Shaping a minibinder against an Acidithiobacillus protein

The surface that this binder came to cover was mostly helical, with loops and a little strand alongside. It belonged to a cellobiose phosphorylase from Acidithiobacillus, possibly just one domain of it.

The target's sequence was: MTPAHVAGYLLATSFSALSTPAEAAADLNASSPGVQAARAQLESIAAQMRPYFESGAVGWTANGLVAIHDASAVPLQARAGLSGLVSSNNSALQNLYQQIANANGHPDWEGQIQQTFAQTWISKAPAGYWYQNASGQWQKK

The 82-residue minibinder began as: SEIEEIEEMLEKTRRMLYELEDSQMFILIDIPILKFMMGSGSKEIAKELADLYASLERTEYRMRVVEGVIRYLEEELAKAKQ

In silico complex, binder last:
């Protein structure tokens, strides 16, 4: 078998063995245009952020945001834009938390929602990503 | 050619990974929303949360498989080009 056929077989058997259709998320997204827009903005930024998470240049903060962990992990020509990208990511995250609070009719929940997301981002971050513990110290997943 | 076949499969497999990463992101967004709403102890919300965790687990398993296949194809492509 060629390498392409081996790859095709492995992918088919892995997806076939777990053939449950993609589970629908809670219907909160369908009922709130603000949350949907915030998710779309975050998705666009997340694709740009991925290499910086993977290199350790950025990581998750203890309060559900992103910060520069190690600027030296970034090629010099990319460093000037990284701070702006981090700022944009944090604006998108904060907007997401506010829009979720608004969609529930409770703008006063934004802080609690942000805290819940902080726990989730760190808990589900892939191996090798960096995060801050409760003391603000950087740790690696 | 073998090189062209590997490159085509690698492109397809990388697209699969991006789709899985998007799915993971949507699930990761929805989990804390549902957790926040669980304050009442609703059995319906608890079941939905369990279903989301199960879906996340499946997505992450598939991501690990796809990542491994990408690595395999990258190695085979390098061999074929030497």
């Amino acid at each position: 078998m060629t390498p392409a056929h081996v790859a095709g077989y492995l992918l088919a058997t892995s997806f076939s063995a777990l053939s449950t259709p993609a589970e629908a998320a809670a219907d909160l997204n369908a009922s709130s245009p603000g949350v949907q827009a915030a998710r779309a903005q975050l998705e666009s930024i997340a694709a740009q952020m991925r290499p910086y998470f993977e290199s350790g240049a950025v990581g998750w903060t203890a309060n559900g945001l992103v910060a520069i962990h190690d600027a030296s992990a970034v090629p010099l020509q990319a460093r000037a834009g990284l701070s702006g990208l981090v700022s944009s990511n944090n604006s998108a995250l904060q907007n997401l938390y506010q829009q979720i609070a608004n969609a529930n009719g409770h703008p006063d929940w934004e802080g609690q929602i942000q805290q819940t997301f902080a726990q989730t981002w760190i808990s589900k971050a892939p191996a090798g990503y960096w995060y801050q513990n409760a003391s603000g110290q950087w740790q690696k997943k | 050619s073998e090189i062209e076949e590997i490159e085509e499969m690698l492109e397809k497999t990388r697209r699969m990974l991006y789709e899985l990463e998007d799915s993971q992101m949507f699930i990761l967004i929805d989990i804390p929303i549902l957790k926040f709403m669980m304050g009442s102890g609703s059995k319906e919300i608890a079941k939905e949360l369990a279903d989301l965790y199960a879906s996340l687990e499946r997505t992450e398993y598939r991501m690990r498989v796809v990542e491994g296949v990408i690595r395999y194809l990258e190695e085979e492509l390098a061999k074929a080009k030497q």

Every structure and outcome here was a computed prediction, not a laboratory measurement. A script chose the mutations, and each candidate was compared with the best design so far, the parent sequence, which only an improvement replaced.

The first candidate carried M38K, in a binder loop. The methionine's contacts were unknown, because the starting design could not be placed reliably on the target. The mutation produced tighter predicted binding and was kept. The lysine found no steady partner, so contacts did not explain the gain.

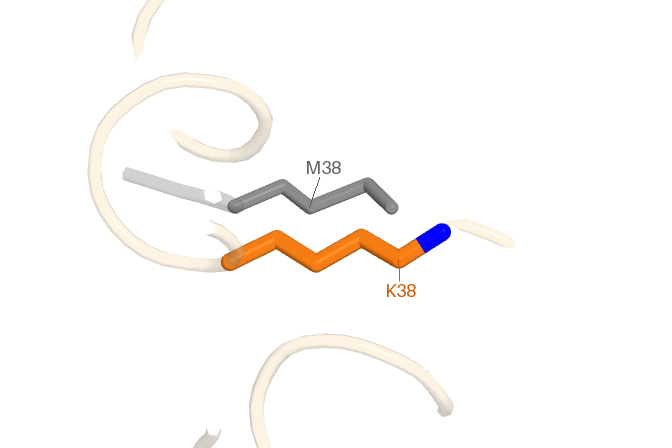
M38K, with the old side chain gray and the new one orange; target residues, blue in close-ups, were too distant to draw. Only one of the repeated predictions is pictured each time, with dashes for its possible hydrogen bonds; the discussion ignores those that don't recur across predictions.

L52F, in the binder's second helix, replaced a leucine with no consistent target contact. It was expected to weaken the complex and was dropped. The binder no longer settled convincingly anywhere, perhaps because the ring was too bulky.

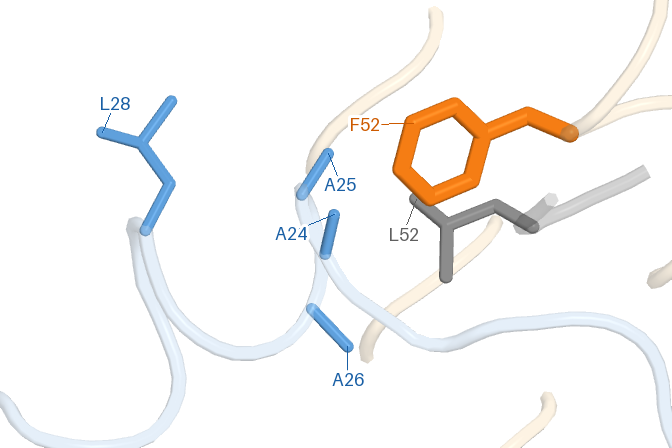
L52F beside target A24, A25, A26 and L28.

L73Y, farther along that helix, changed a leucine resting on target A7. What it produced was essentially unaltered predicted binding, so the parent sequence stayed. The tyrosine grazed target Y9 and the binder shifted, losing first-helix packing while its D22 gained a possibly compensating salt bridge to target R50.

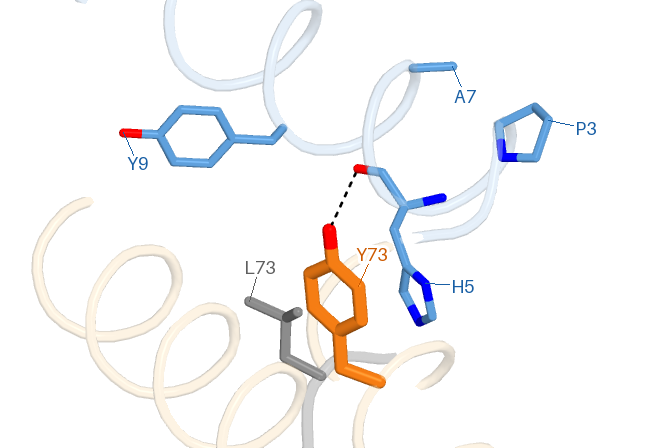
L73Y with target P3, H5, A7 and Y9.

E76V replaced a binder glutamate lying against target P3. Predicted affinity was similar, and the glutamate stayed. Valine met the same proline, suggesting that this contact did not need a charge.

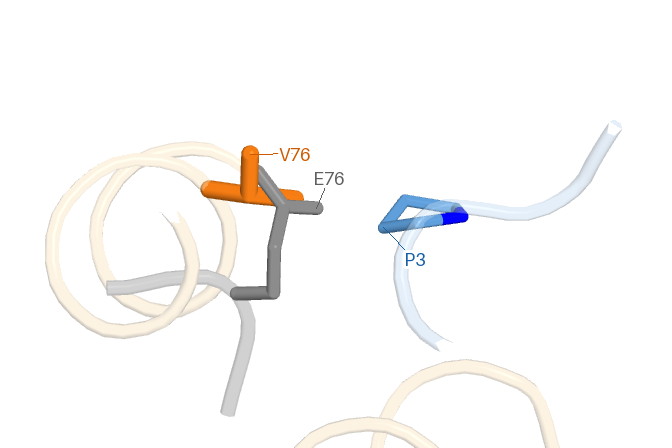
E76V next to target P3.

E21Y, in the binder's first helix, removed a salt bridge with target R50. For this candidate, the modelled association was favored, and it became the parent sequence. In a shifted pose, tyrosine lay against target P126 and Y129, while binder D22 took over the bridge. The ring probably suited those cyclic side chains better than a carboxylate could.

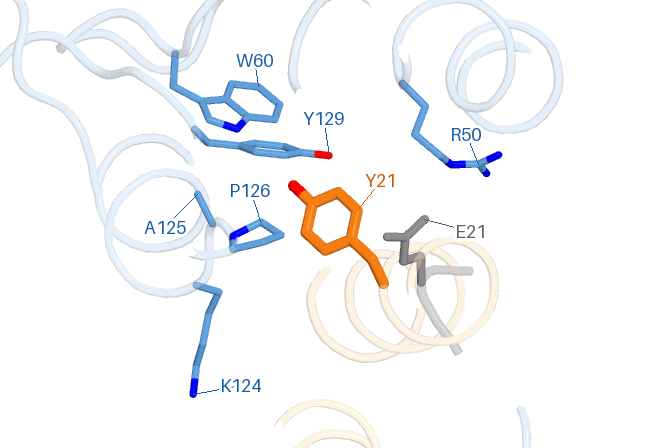
E21Y among target R50, W60, P126 and Y129.

M37A shortened a binder loop residue that touched target A30. It produced far tighter predicted binding and was carried forward. Alanine still reached A30, while binder D30 and L34 gained contact with target L28, and binder I33 with target R39. Removing bulk may have let the neighboring helix seat more closely.

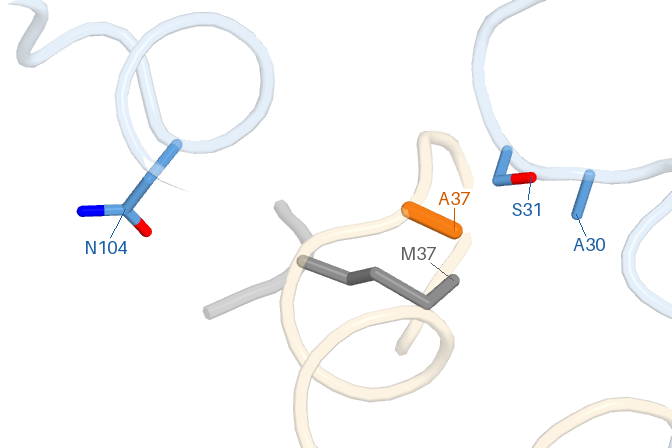
M37A near target A30, S31 and N104.

Y21K and E76R came together. The binder's tyrosine had hydrogen-bonded to target W60 and the W121 backbone and nestled against K124, A125, P126 and Y129; its glutamate had touched target P3. The pair was expected to weaken the complex and was discarded. Lysine retained target P126 and formed a salt bridge with E54, while arginine retained P3. Losing the tyrosine's network was a plausible cause, though neither mutation was tested alone.

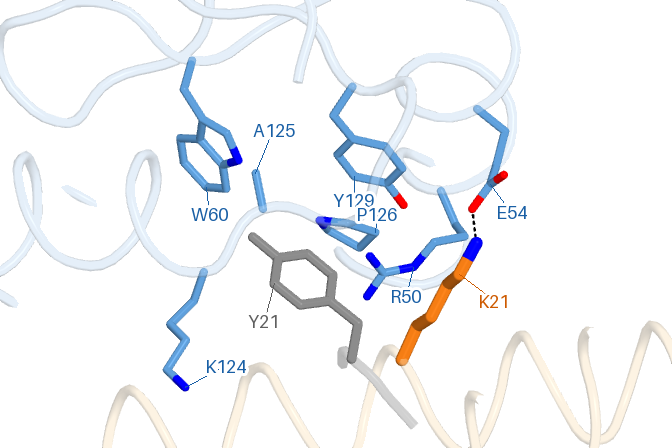
Y21K with target E54, W60, P126 and Y129.

F26L replaced a first-helix binder ring spanning target R39, L42, E43 and A46. What it produced was about the same computed binding, and it was not adopted. Leucine held only R39, but binder M25 picked up target E43, so the ring seemed dispensable.

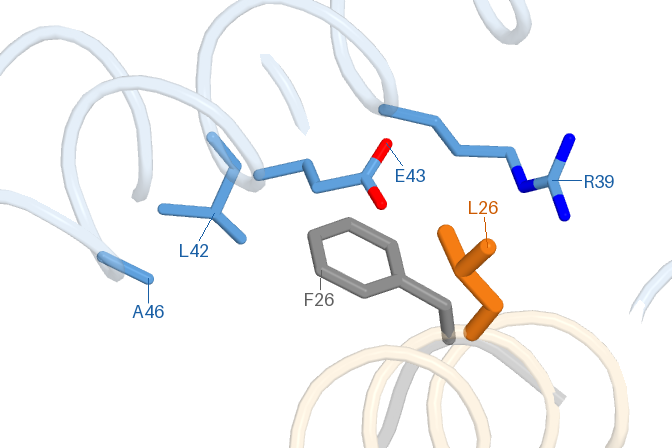
F26L facing target R39, L42, E43 and A46.

L52F returned on the current parent sequence, whose leucine now leaned on target A26. Predicted affinity was far lower, and leucine remained. Phenylalanine made no lasting contact, and the binder moved, its L17 and Y18 leaving target P126. Both attempts suggested too little room for a ring.

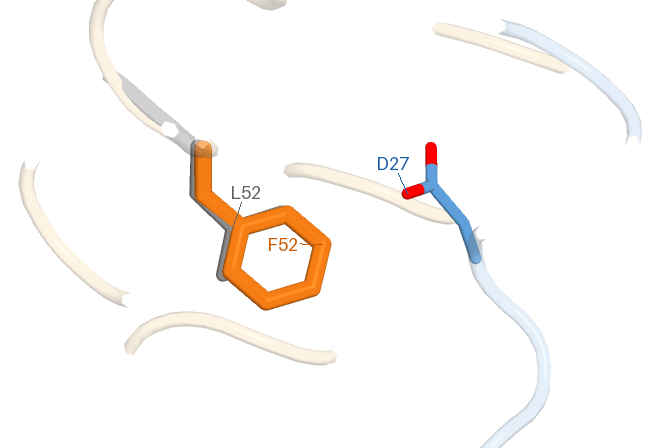
L52F near target D27, with the old binder laid onto the new pose.

R62K changed a second-helix binder arginine that touched target F15 and formed a salt bridge with E23. The modelled association was on par with the parent sequence, which stood. Lysine lost the bridge but lay along target F15 and L18, implying that the bridge itself was not essential.

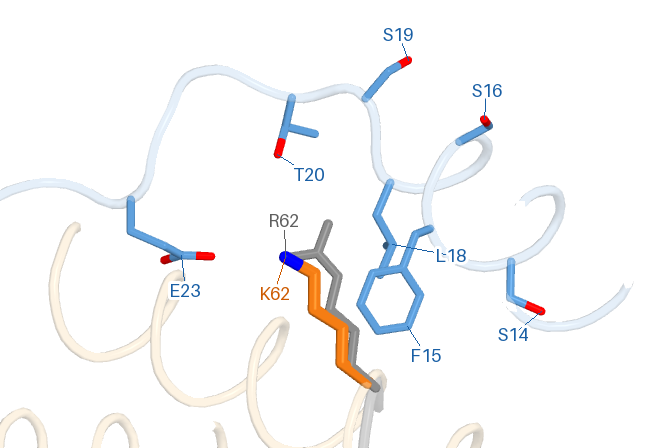
R62K with target F15, L18 and E23.

E2D and R62E altered a binder glutamate that grazed target P3 and that same arginine on target F15 and E23. Together they produced looser predicted binding and were set aside. The pose shifted, with aspartate brushing target T2 and the new glutamate against F15 and L18. An acid near target E23 may have been repelled, but the two mutations' effects could not be separated.

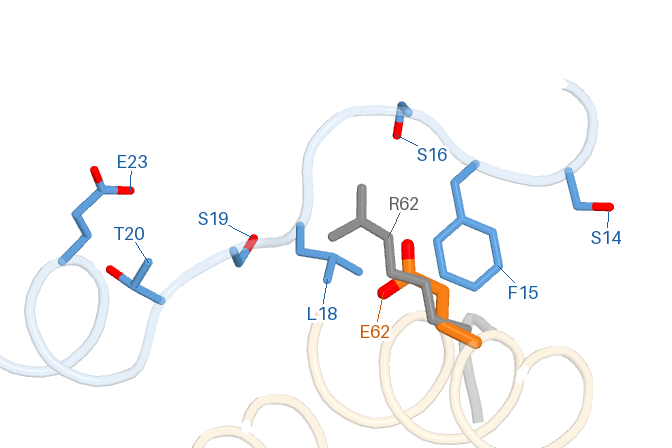
R62E with target F15, L18 and E23.

Y18R replaced a first-helix binder tyrosine that covered target R50, E54, P126 and Y129. It was expected to weaken the complex greatly and was rejected. Arginine only skimmed R50, and binder Y21 lost its hydrogen bond to target W60. Lost aromatic packing and repulsion between the arginines were both likely contributors.

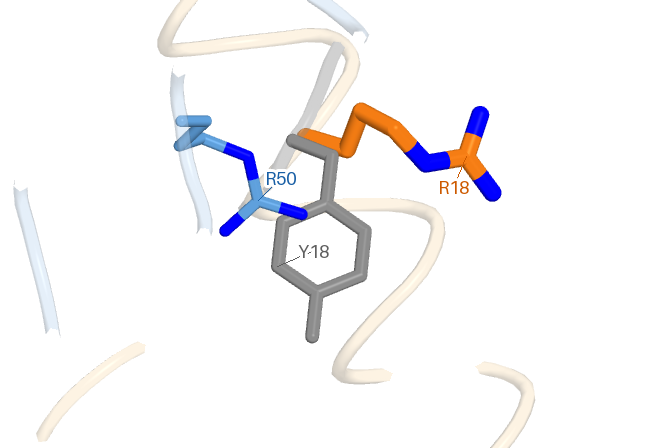
Y18R near target R50, with the old binder laid onto the new pose.

K38R exchanged the binder's loop lysine, which scarcely reached target A30. What it produced was weaker predicted binding, so lysine stayed. Arginine made the same faint contact, and binder T13 lost target L11. The local contacts left the preference for lysine unexplained, though positive charge alone was evidently insufficient.

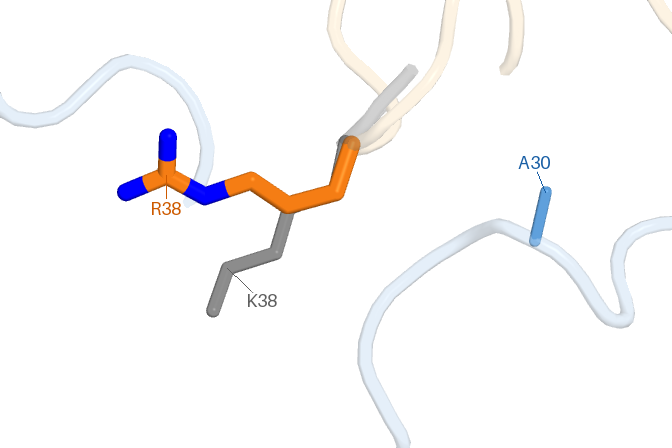
K38R beside target A30.

Y21L and I29V changed the binder tyrosine that hydrogen-bonded to target W60 and W121, and an isoleucine against target L96 and W121. Predicted affinity was lower, and neither was kept. Leucine touched only target P126, whereas valine held the isoleucine's partners and added R39 and F117. That again pointed toward the missing tyrosine, without isolating it.

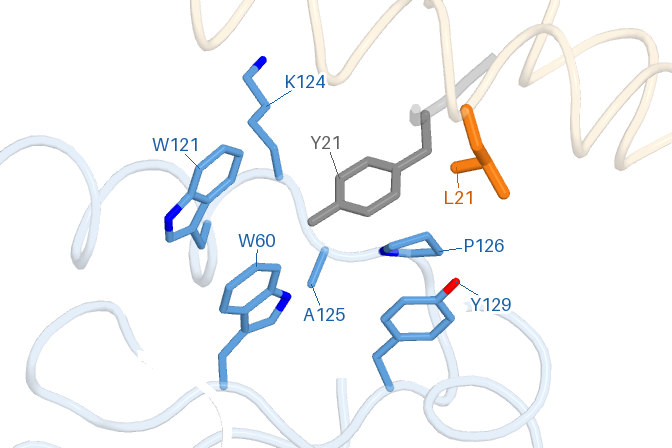
Y21L among target W60, W121, P126 and Y129.

F26L reappeared with P32H, replacing the binder ring over target R39, L42, E43 and A46 and a first-helix proline that hardly met target F117. The modelled association was favored, and both entered the parent sequence. Leucine touched target R39 and E43, while histidine settled against T116, F117 and T120, hydrogen-bonding to T120. Since F26L alone had made little difference to this same parent, histidine probably supplied the gain, perhaps also by relieving proline's strain on the helix.

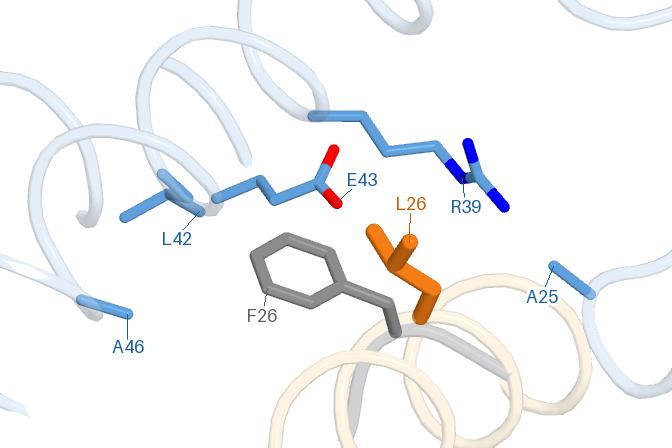
F26L with target A25, R39, L42, E43 and A46.

E48Q neutralized a second-helix binder glutamate in glancing contact with target L28. It was expected to leave the complex essentially unchanged and was not retained. Glutamine had no regular partner, consistent with a peripheral position.

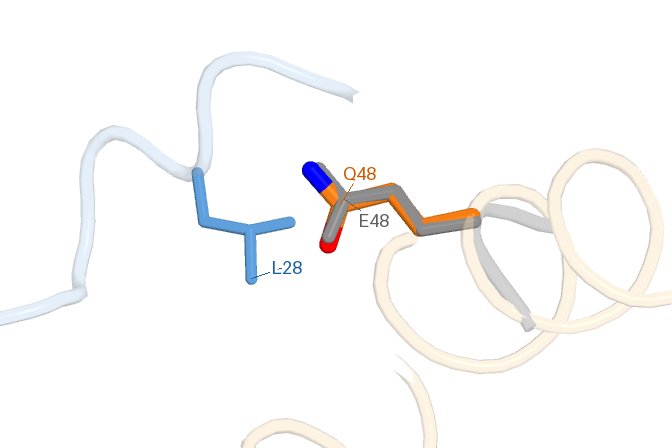
E48Q near target L28.

The best design overall combined M38K, E21Y, M37A, F26L and P32H. It had a confidently modelled interface and was predicted to bind far better than the start.

Its sequence was: SEIEEIEEMLEKTRRMLYELYDSQMLILIDIHILKFAKGSGSKEIAKELADLYASLERTEYRMRVVEGVIRYLEEELAKAKQ

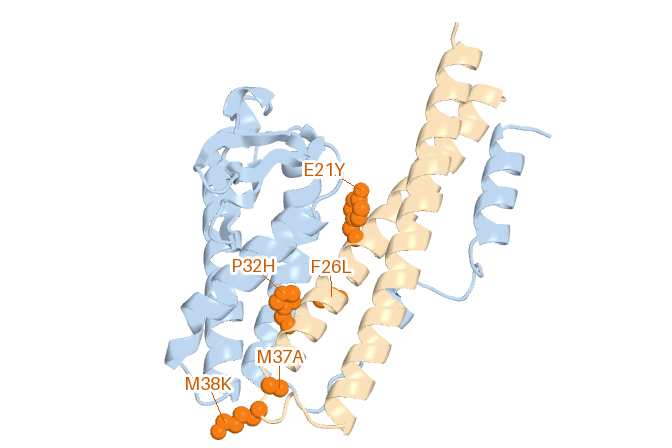
The final complex, with the target pale blue, the binder pale orange and side chains differing from the start as orange spheres.

So what did this target want? The predictions favored a broad, largely nonpolar face. On the binder's first helix, M25, I29, I33 and F36 covered target residues including L42, L96, I100, W109 and W121. On its second, V66, V69 and L73 covered target A7, L10, L11 and F15. Binder acids D22, D30 and E60 paired with target R50, R39 and K124, respectively, though most of these positions were never varied.

Among the binder positions tested, the predictions favored tyrosine at 18, against target R50 and E54, and at 21, against target P126. They also favored a hydrogen-bonding histidine at 32, a small alanine at 37 and lysine at 38, whose backbone ultimately hydrogen-bonded to target N104. Binder positions 26, 48, 73 and 76 tolerated the single substitutions tried, and 62 accepted either arginine or lysine. The predictions argued against phenylalanine at 52 and arginine at 18 or 38, and, less certainly because those mutations came in pairs, against an acid at 62 or giving up the tyrosine at 21.